How does a small helical protein grip a surface made of both greasy side chains and polar backbone? The site here, on the NPC intracellular cholesterol transporter 2-like protein of the abalone Haliotis, poses that problem: its strands and loops display valines, isoleucines and aromatic rings among a few charges.

Target sequence: MEDLFAKKMESKLLTVAVLFGVLSIVHSQGPSWKPCDSSKYEGVVASVGTNATVTGGVVQLMKGTGVIFDVSFKTNIEVTSATAVVHGIIAGVAVPFPLDNPQACKDSGLTCPLKTGTGYKYKSVIPVKSYYPDVRLVVKWQLNDEKANIIWCVEMPAEIK

Starting binder, 63 residues: QPVDPDEILRENAKEQAGKLANFMKEQGMLTESQAEQLEDLIAKADPNDYDGLRRKYIEILAQ

This is the structural model for those sequences.
Amino acid sequence: MEDLFAKKMESKLLTVAVLFGVLSIVHSQGPSWKPCDSSKYEGVVASVGTNATVTGGVVQLMKGTGVIFDVSFKTNIEVTSATAVVHGIIAGVAVPFPLDNPQACKDSGLTCPLKTGTGYKYKSVIPVKSYYPDVRLVVKWQLNDEKANIIWCVEMPAEIK
Amino acid sequence: QPVDPDEILRENAKEQAGKLANFMKEQGMLTESQAEQLEDLIAKADPNDYDGLRRKYIEILAQ
């Protein structure tokens, strides 16, 4: 009698654990992000990923490291070459954060020209210098084509620690 | 749960503005006048007036 109860309780516990596991996955463990508040874009971002720890949607940028980010997107125009630009928005002030490789068609997972309707995954490393301040910020990450059209622009909450 | 990036910008903006000013000063990115103006701006800033702080901050940096 007690063995049947224990078996039934173990089964319900496994069901609850699977349900919580599924809910955790659906809750999203990636960074919070949105398109920038600016003008017309010539592409659409499907997802943003990172190897950084993400706590409550906020990317944890550890000083003295290089943080990998990836952006999955499509373009509505043909792109011959592309340039990536990163700013940190700190208290509403945009501060440029230089990329080691702003040429997005080189060593980034992209092979230019980019075709319309094709899914691409752009990968970049954002260096987090040891002398950067401990601040909360918004990372603004933009990809431009050779004609200065904005393909996409994303904003992500982050913290430098 | 997604976090609105704009919410992050407004949260503790006075504190973050101070940290940025100290960083730029340490990196030699500010003139003496800009550093003094930012110090005064931040000391007097209303913690609830993000838009006012941001606007004046940008004006000083543009000098």

All structures are computed, and each change in binding reflects how a prediction model rates the interface, with nothing measured. Every trial alters the parent sequence, meaning the best binder so far, and only improvements are carried forward.

At the start, binder helix 1 lies against target V138 and P157, helix 2 runs past target V135 to Y131, and helix 4 meets the target's A91–V93 turn.

Trial 1. What does A17→F do in binder helix 2?

Result: Predicted affinity is lower. The alanine only grazes target A91, whereas the ring packs against it. Binder E11 and Y50 gain hydrogen bonds, but Y50 stops packing on target G92. A large ring may crowd this turn, although the contacts do not settle the cause.

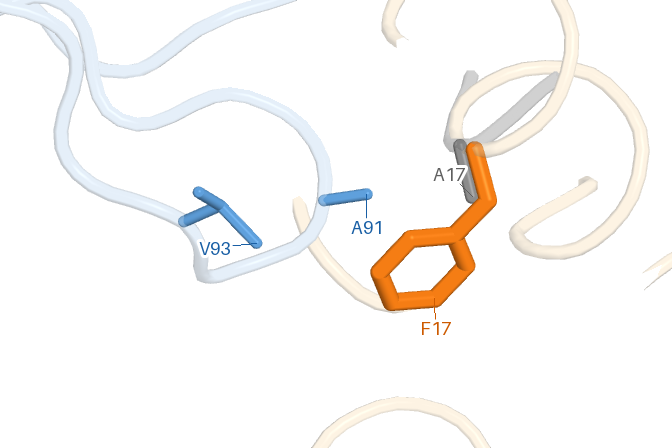
A17→F beside target A91 and V93, with the old side chain gray, the new one orange and target residues blue. Only one of the repeated predictions is pictured each time, with dashes for its possible hydrogen bonds; the discussion ignores those that don't recur across predictions.

Trial 2. How does I58→F fare in binder helix 4?

Result: The variant is inferior by the score. Isoleucine brushes target G92 and V93, while phenylalanine finds no lasting contact. Binder R54 also loses its hydrogen bond to the target G92 backbone, suggesting that the ring disturbs how this helix sits.

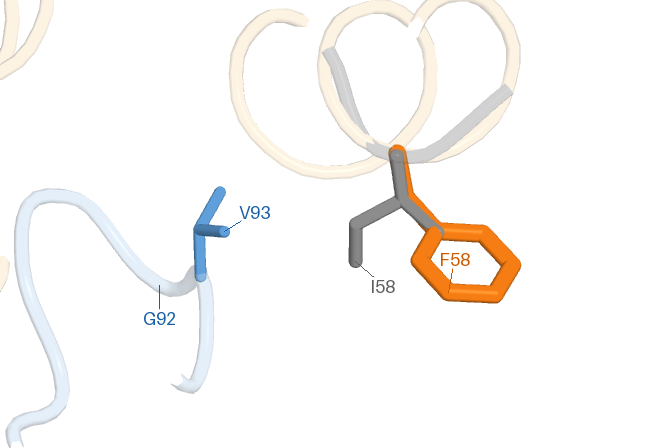
I58→F with target G92 and V93.

Trial 3. What follows from E11→S/Q16→R, in a binder loop and helix 2?

Result: Predicted affinity is far lower. E11 forms a salt bridge with target R136, which serine hardly reaches. R16 keeps the glutamine's packing on target V135 and its hydrogen bond to the R136 backbone, and now packs on R136 too. Removing a negative charge and adding a positive one beside an arginine is plausibly costly, but the two effects cannot be separated.

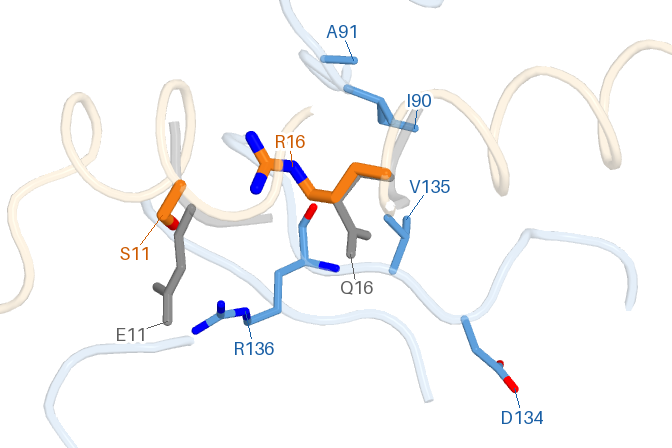
E11→S/Q16→R with target D134, V135 and R136.

Trial 4. What about Q1→L/V3→A at the binder's N-terminus?

Result: Predicted affinity is essentially unchanged. Position 1 loses a faint touch on target G56. V3 packs on target V58 and P157 and makes a backbone hydrogen bond to S32, whereas alanine merely skims S32. These tail contacts seem to contribute little.

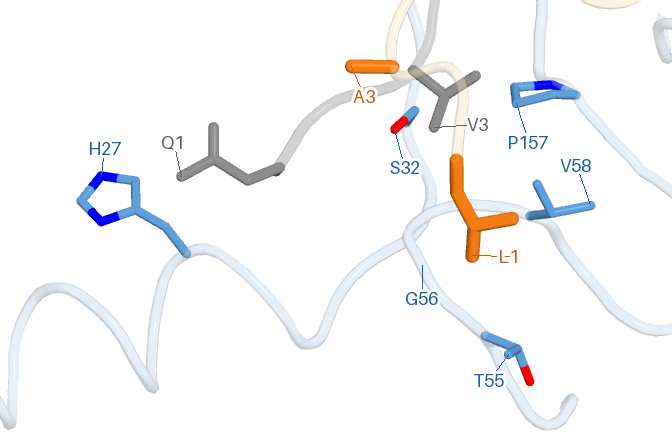
Q1→L/V3→A with target S32, G56, V58 and P157.

Trial 5. What happens with Y57→F in binder helix 4?

Result: This variant is superior by the score and becomes the parent sequence. Both rings pack on target V93. Elsewhere, binder D4 loses its salt bridge to target K34, and binder P5 loses packing on target E155 and P157, so the contacts do not explain the gain. One possibility is that a ring without a hydroxyl better suits nonpolar surroundings.

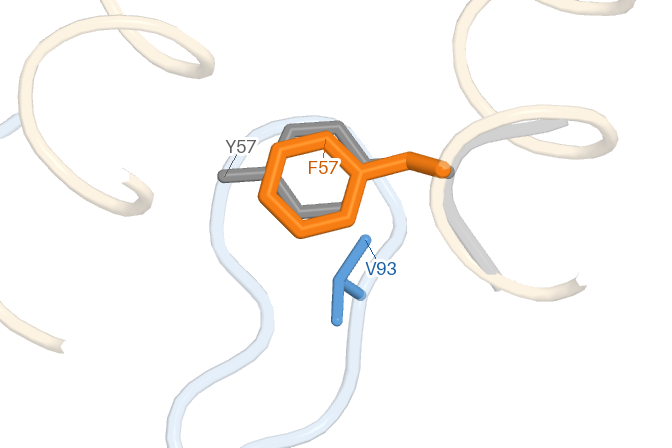
Y57→F with target V93.

Trial 6. How does binder helix 1 respond to I8→F/L9→Q?

Result: Predicted affinity is higher, and both substitutions are kept. F8 retains the isoleucine's packing on target R136, L137 and P157, extends to V58 and A158, and makes a backbone hydrogen bond to R136. Q9 gives up the leucine's contact with target I89, stays on V138 and hydrogen-bonds to the G92 backbone. Binder D4 also regains its salt bridge. A broad ring on a greasy patch and an amide beside backbone both make chemical sense, but neither can take the credit alone.

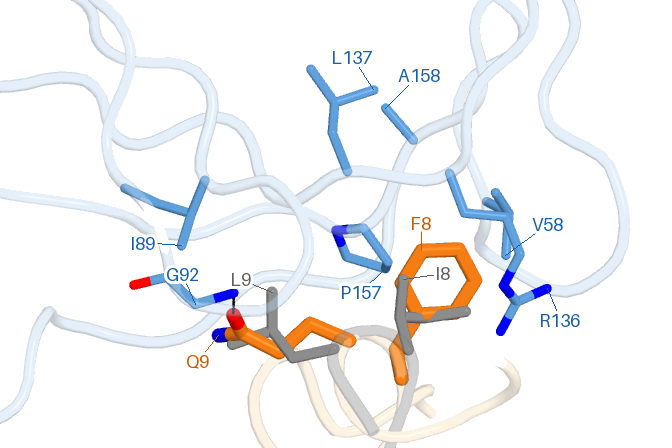
I8→F/L9→Q with target V58, I89, G92, R136, L137, P157 and A158.

Trial 7. What does A13→T bring to binder helix 2?

Result: The score hardly moves. Threonine turns a glancing contact with target A91 into packing, while binder Y50 loses its own packing on A91 and its hydrogen bond to target G92. The changes may cancel.

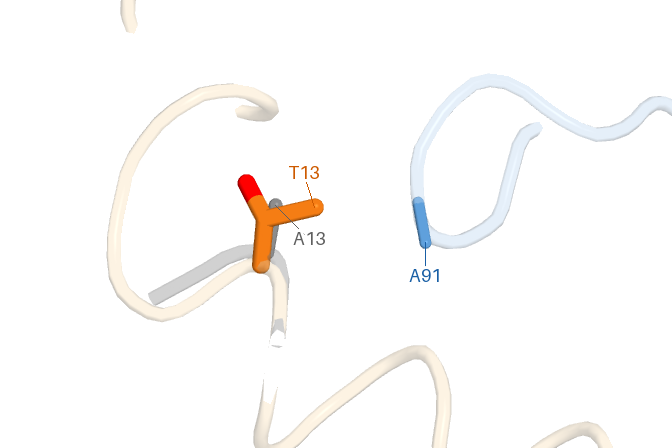
A13→T with target A91.

Trial 8. What is the effect of P5→Y in binder helix 1?

Result: The variant is superior by the score, so Y5 joins the parent sequence. Tyrosine keeps the proline's packing on target K34, V138 and E155, adds P157 and hydrogen-bonds to the E155 backbone. Binder F8 now reaches target V138, and binder Q9 gains hydrogen bonds to the backbone of target I89 and A91. The ring probably seats the helix more snugly, outweighing the loss of the salt bridges from binder D4 and D6 to target K34.

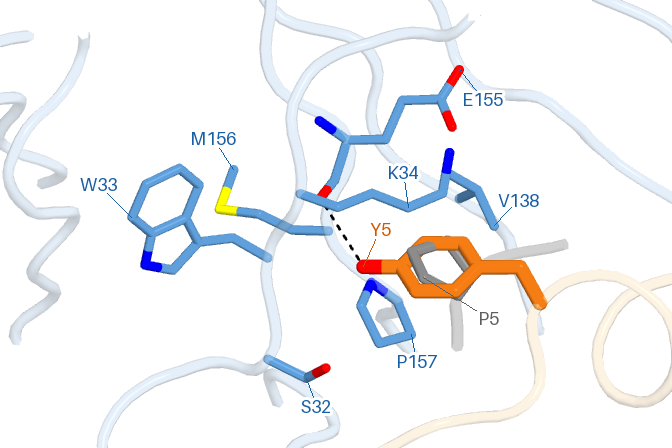
P5→Y with target K34, V138, E155 and P157.

Trial 9. How does Q9→D compare in the same helix?

Result: Predicted affinity stays level. Glutamine hydrogen-bonds to the backbone of target I89, A91 and G92 and packs on I89 and V138. The shorter aspartate keeps the bonds to A91 and G92 and packs on A91 instead. Either polar group appears able to engage the turn.

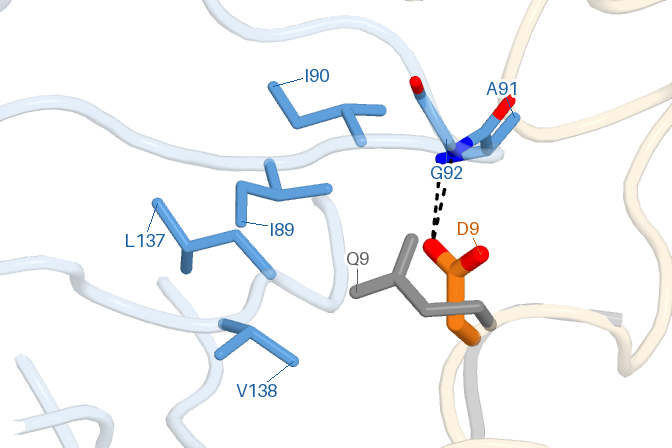
Q9→D with target I89, A91, G92 and V138.

Trial 10. What does F8→Y change in binder helix 1?

Result: The two sequences score about equally. Tyrosine preserves all the ring's packing and adds a hydrogen bond to the target A158 backbone. That bond may only repay the cost of stripping water from the hydroxyl.

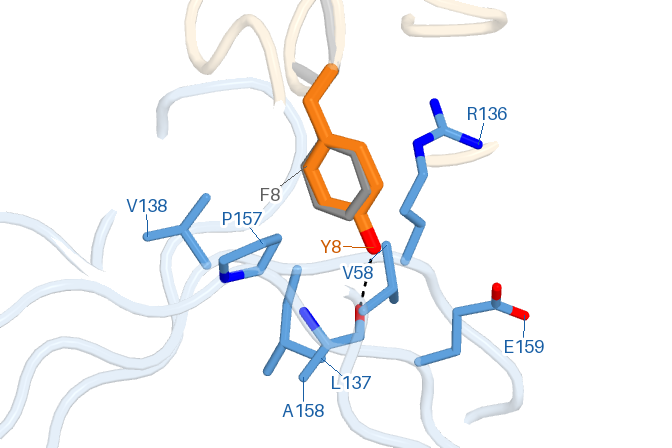
F8→Y with target V58, R136, L137, V138, P157 and A158.

Trial 11. What comes of M29→D in a binder loop?

Result: There is no clear shift in predicted affinity. Methionine only just reaches target V95, and aspartate makes no stable contact. Binder F23 loses its packing on target F97, apparently at little cost. Position 29 seems peripheral enough to accept a charge.

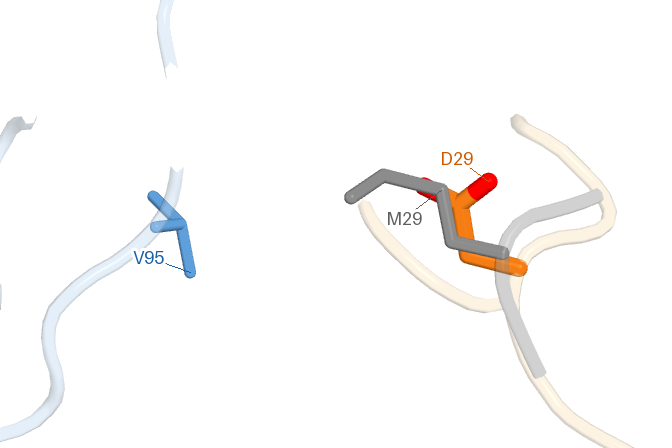
M29→D with target V95.

Trial 12. How does V3→F/Y5→F fare in the binder's tail and helix 1?

Result: By the score, it ties with the parent sequence. F3 adds target V58 to the valine's contacts with S32 and P157. F5 loses the hydrogen bond to target E155 but extends its packing to W33 and M156. A wider footprint need not mean a better prediction.

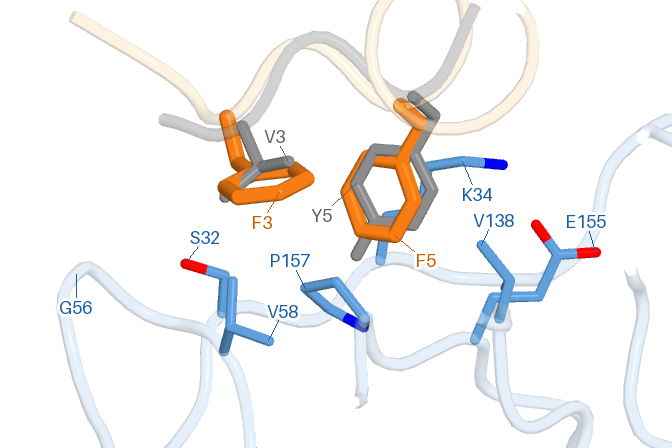
V3→F/Y5→F with target S32, K34, V58, V138, E155 and P157.

Trial 13. What happens with L20→K/Y50→Q, in binder helices 2 and 4?

Result: The variant is far inferior by the score. In the parent sequence, L20 nestles against target I90, V93 and V95, while Y50 packs on target A91 and hydrogen-bonds to the G92 backbone. The variant cannot be placed on the target reliably, so its contacts are unknown. A charge forced into that greasy cluster is a likely cause, but losing the tyrosine may matter too.

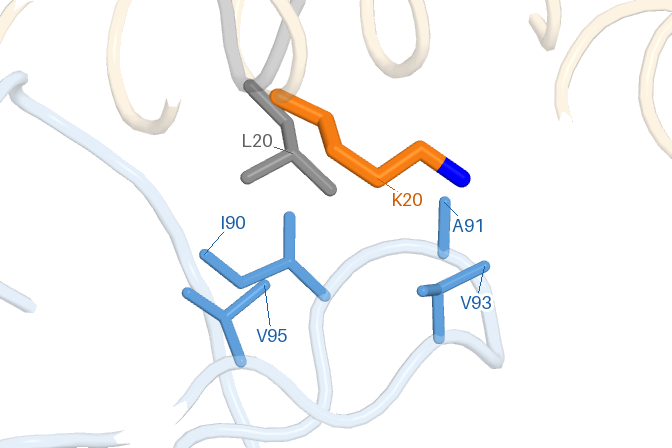
L20→K with target I90, V93 and V95.

Trial 14. What does Q1→K/F23→Y do at the binder's N-terminus and helix 2?

Result: Predicted affinity is much the same. Position 1 loses a marginal contact with target Q29. Y23 packs on target F97, Y131, Y132 and P133 just as phenylalanine does, so this aromatic patch seems to accept either ring.

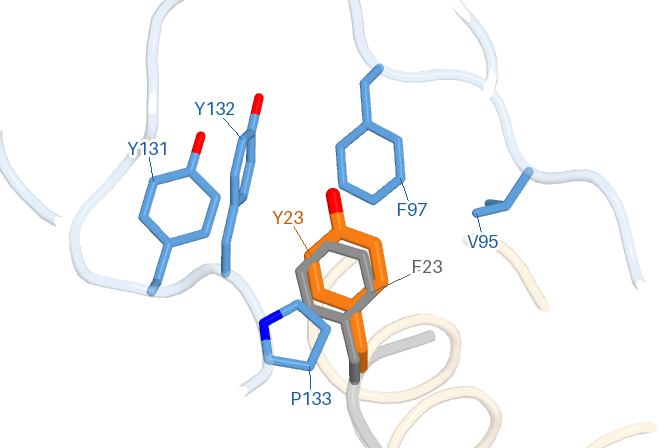
F23→Y with target F97, Y131, Y132 and P133.

Trial 15. What follows from Q9→G/R54→Q, in binder helices 1 and 4?

Result: The pair gives lower predicted affinity. Q54 preserves the arginine's packing and hydrogen bond at target G92. Glycine loses all of Q9's hydrogen bonds and packing, leaving a faint touch on target A91, and may also loosen the helix. Position 9 is the likelier cause, though it is not isolated here.

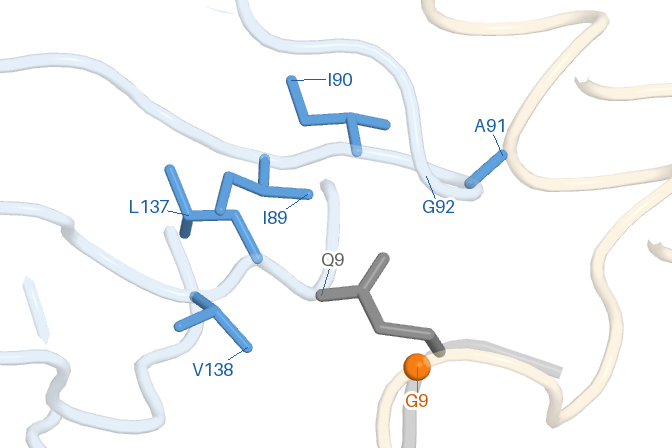
Q9→G with target I89, A91, G92 and V138.

Trial 16. How does A13→V fare in binder helix 2?

Result: It is on a par with the parent sequence by the score. Like threonine, valine packs on target A91 while binder Y50 loses its hydrogen bond to target G92. Both branched residues seem to trade one contact for another.

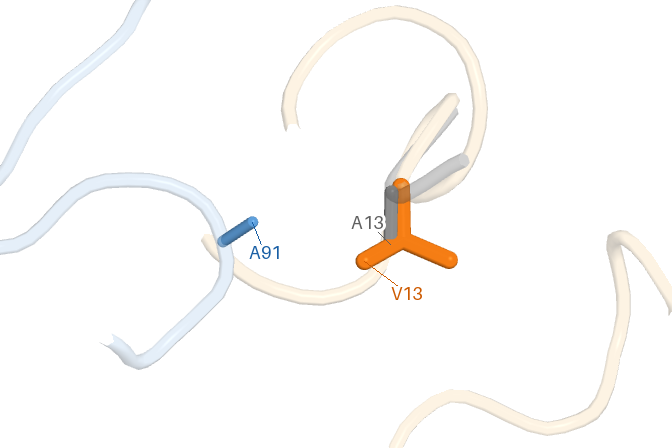
A13→V with target A91.

Trial 17. What does F8→Y/Q9→Y do in binder helix 1?

Result: Predicted affinity is lower. Y8 again bonds to the target A158 backbone, though it now misses V58. Y9 packs on target I89 and V138 but makes none of the glutamine's hydrogen bonds, and binder Y50 loses its bond to target G92. Since F8→Y alone is neutral, the ring at position 9 is probably responsible.

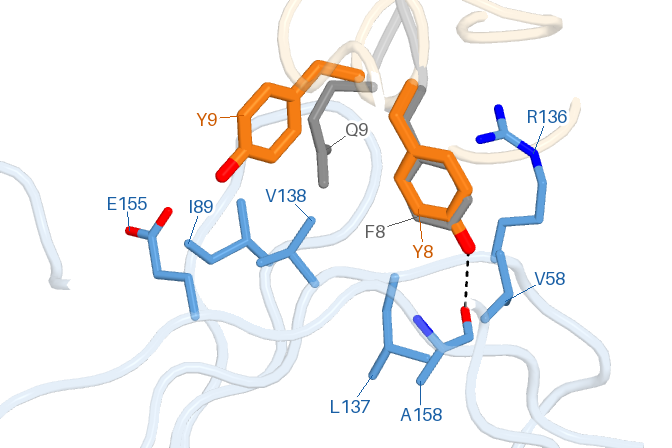
F8→Y/Q9→Y with target V58, I89, R136, V138 and A158.

Trial 18. What does Y5→F do on its own?

Result: The score holds steady. Phenylalanine gives up the hydrogen bond to target E155, keeps the tyrosine's packing and adds target W33 and M156. This suggests that the benefit at position 5 comes mainly from the ring.

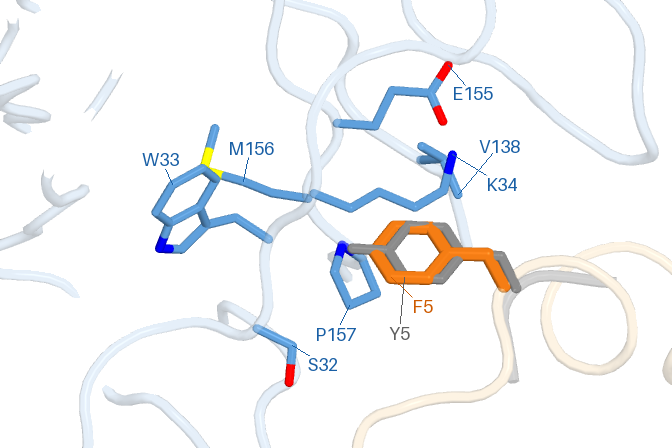
Y5→F with target W33, K34, V138, E155, M156 and P157.

The best design carries P5→Y/I8→F/L9→Q/Y57→F. Its predicted affinity is far higher than that of the starting binder, and its interface is modelled with confidence.

Final binder: QPVDYDEFQRENAKEQAGKLANFMKEQGMLTESQAEQLEDLIAKADPNDYDGLRRKFIEILAQ

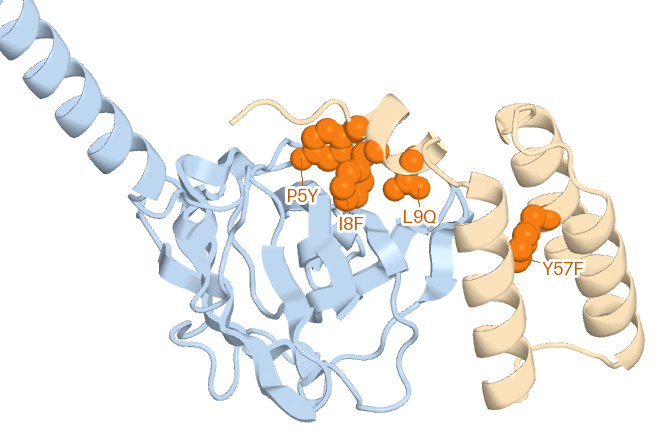
The final complex, with the target pale blue, the binder pale orange and the side chains that differ from the start as orange spheres.

The predictions favor aromatic rings, either phenylalanine or tyrosine, at binder positions 5 and 8, over target V138 and P157, and at 23, against target Y131–P133. At binder position 9 they favor glutamine or aspartate, which hydrogen-bond to the backbone of the target's A91–G92 turn. At 57, beside target V93, phenylalanine is preferred to tyrosine. Binder L20 on the target's greasy cluster, Y50 at the turn, and E11 and Q16 beside target R136 look worth preserving, though they were changed only in pairs.

Binder positions 1, 3, 13 and 29 tolerate the substitutions tried, and salt bridges to target K34 appear dispensable. The predictions argue against phenylalanine at binder positions 17 and 58 and, less directly, against glycine or tyrosine at 9, a charge at 20, and a shift toward positive charge beside target R136.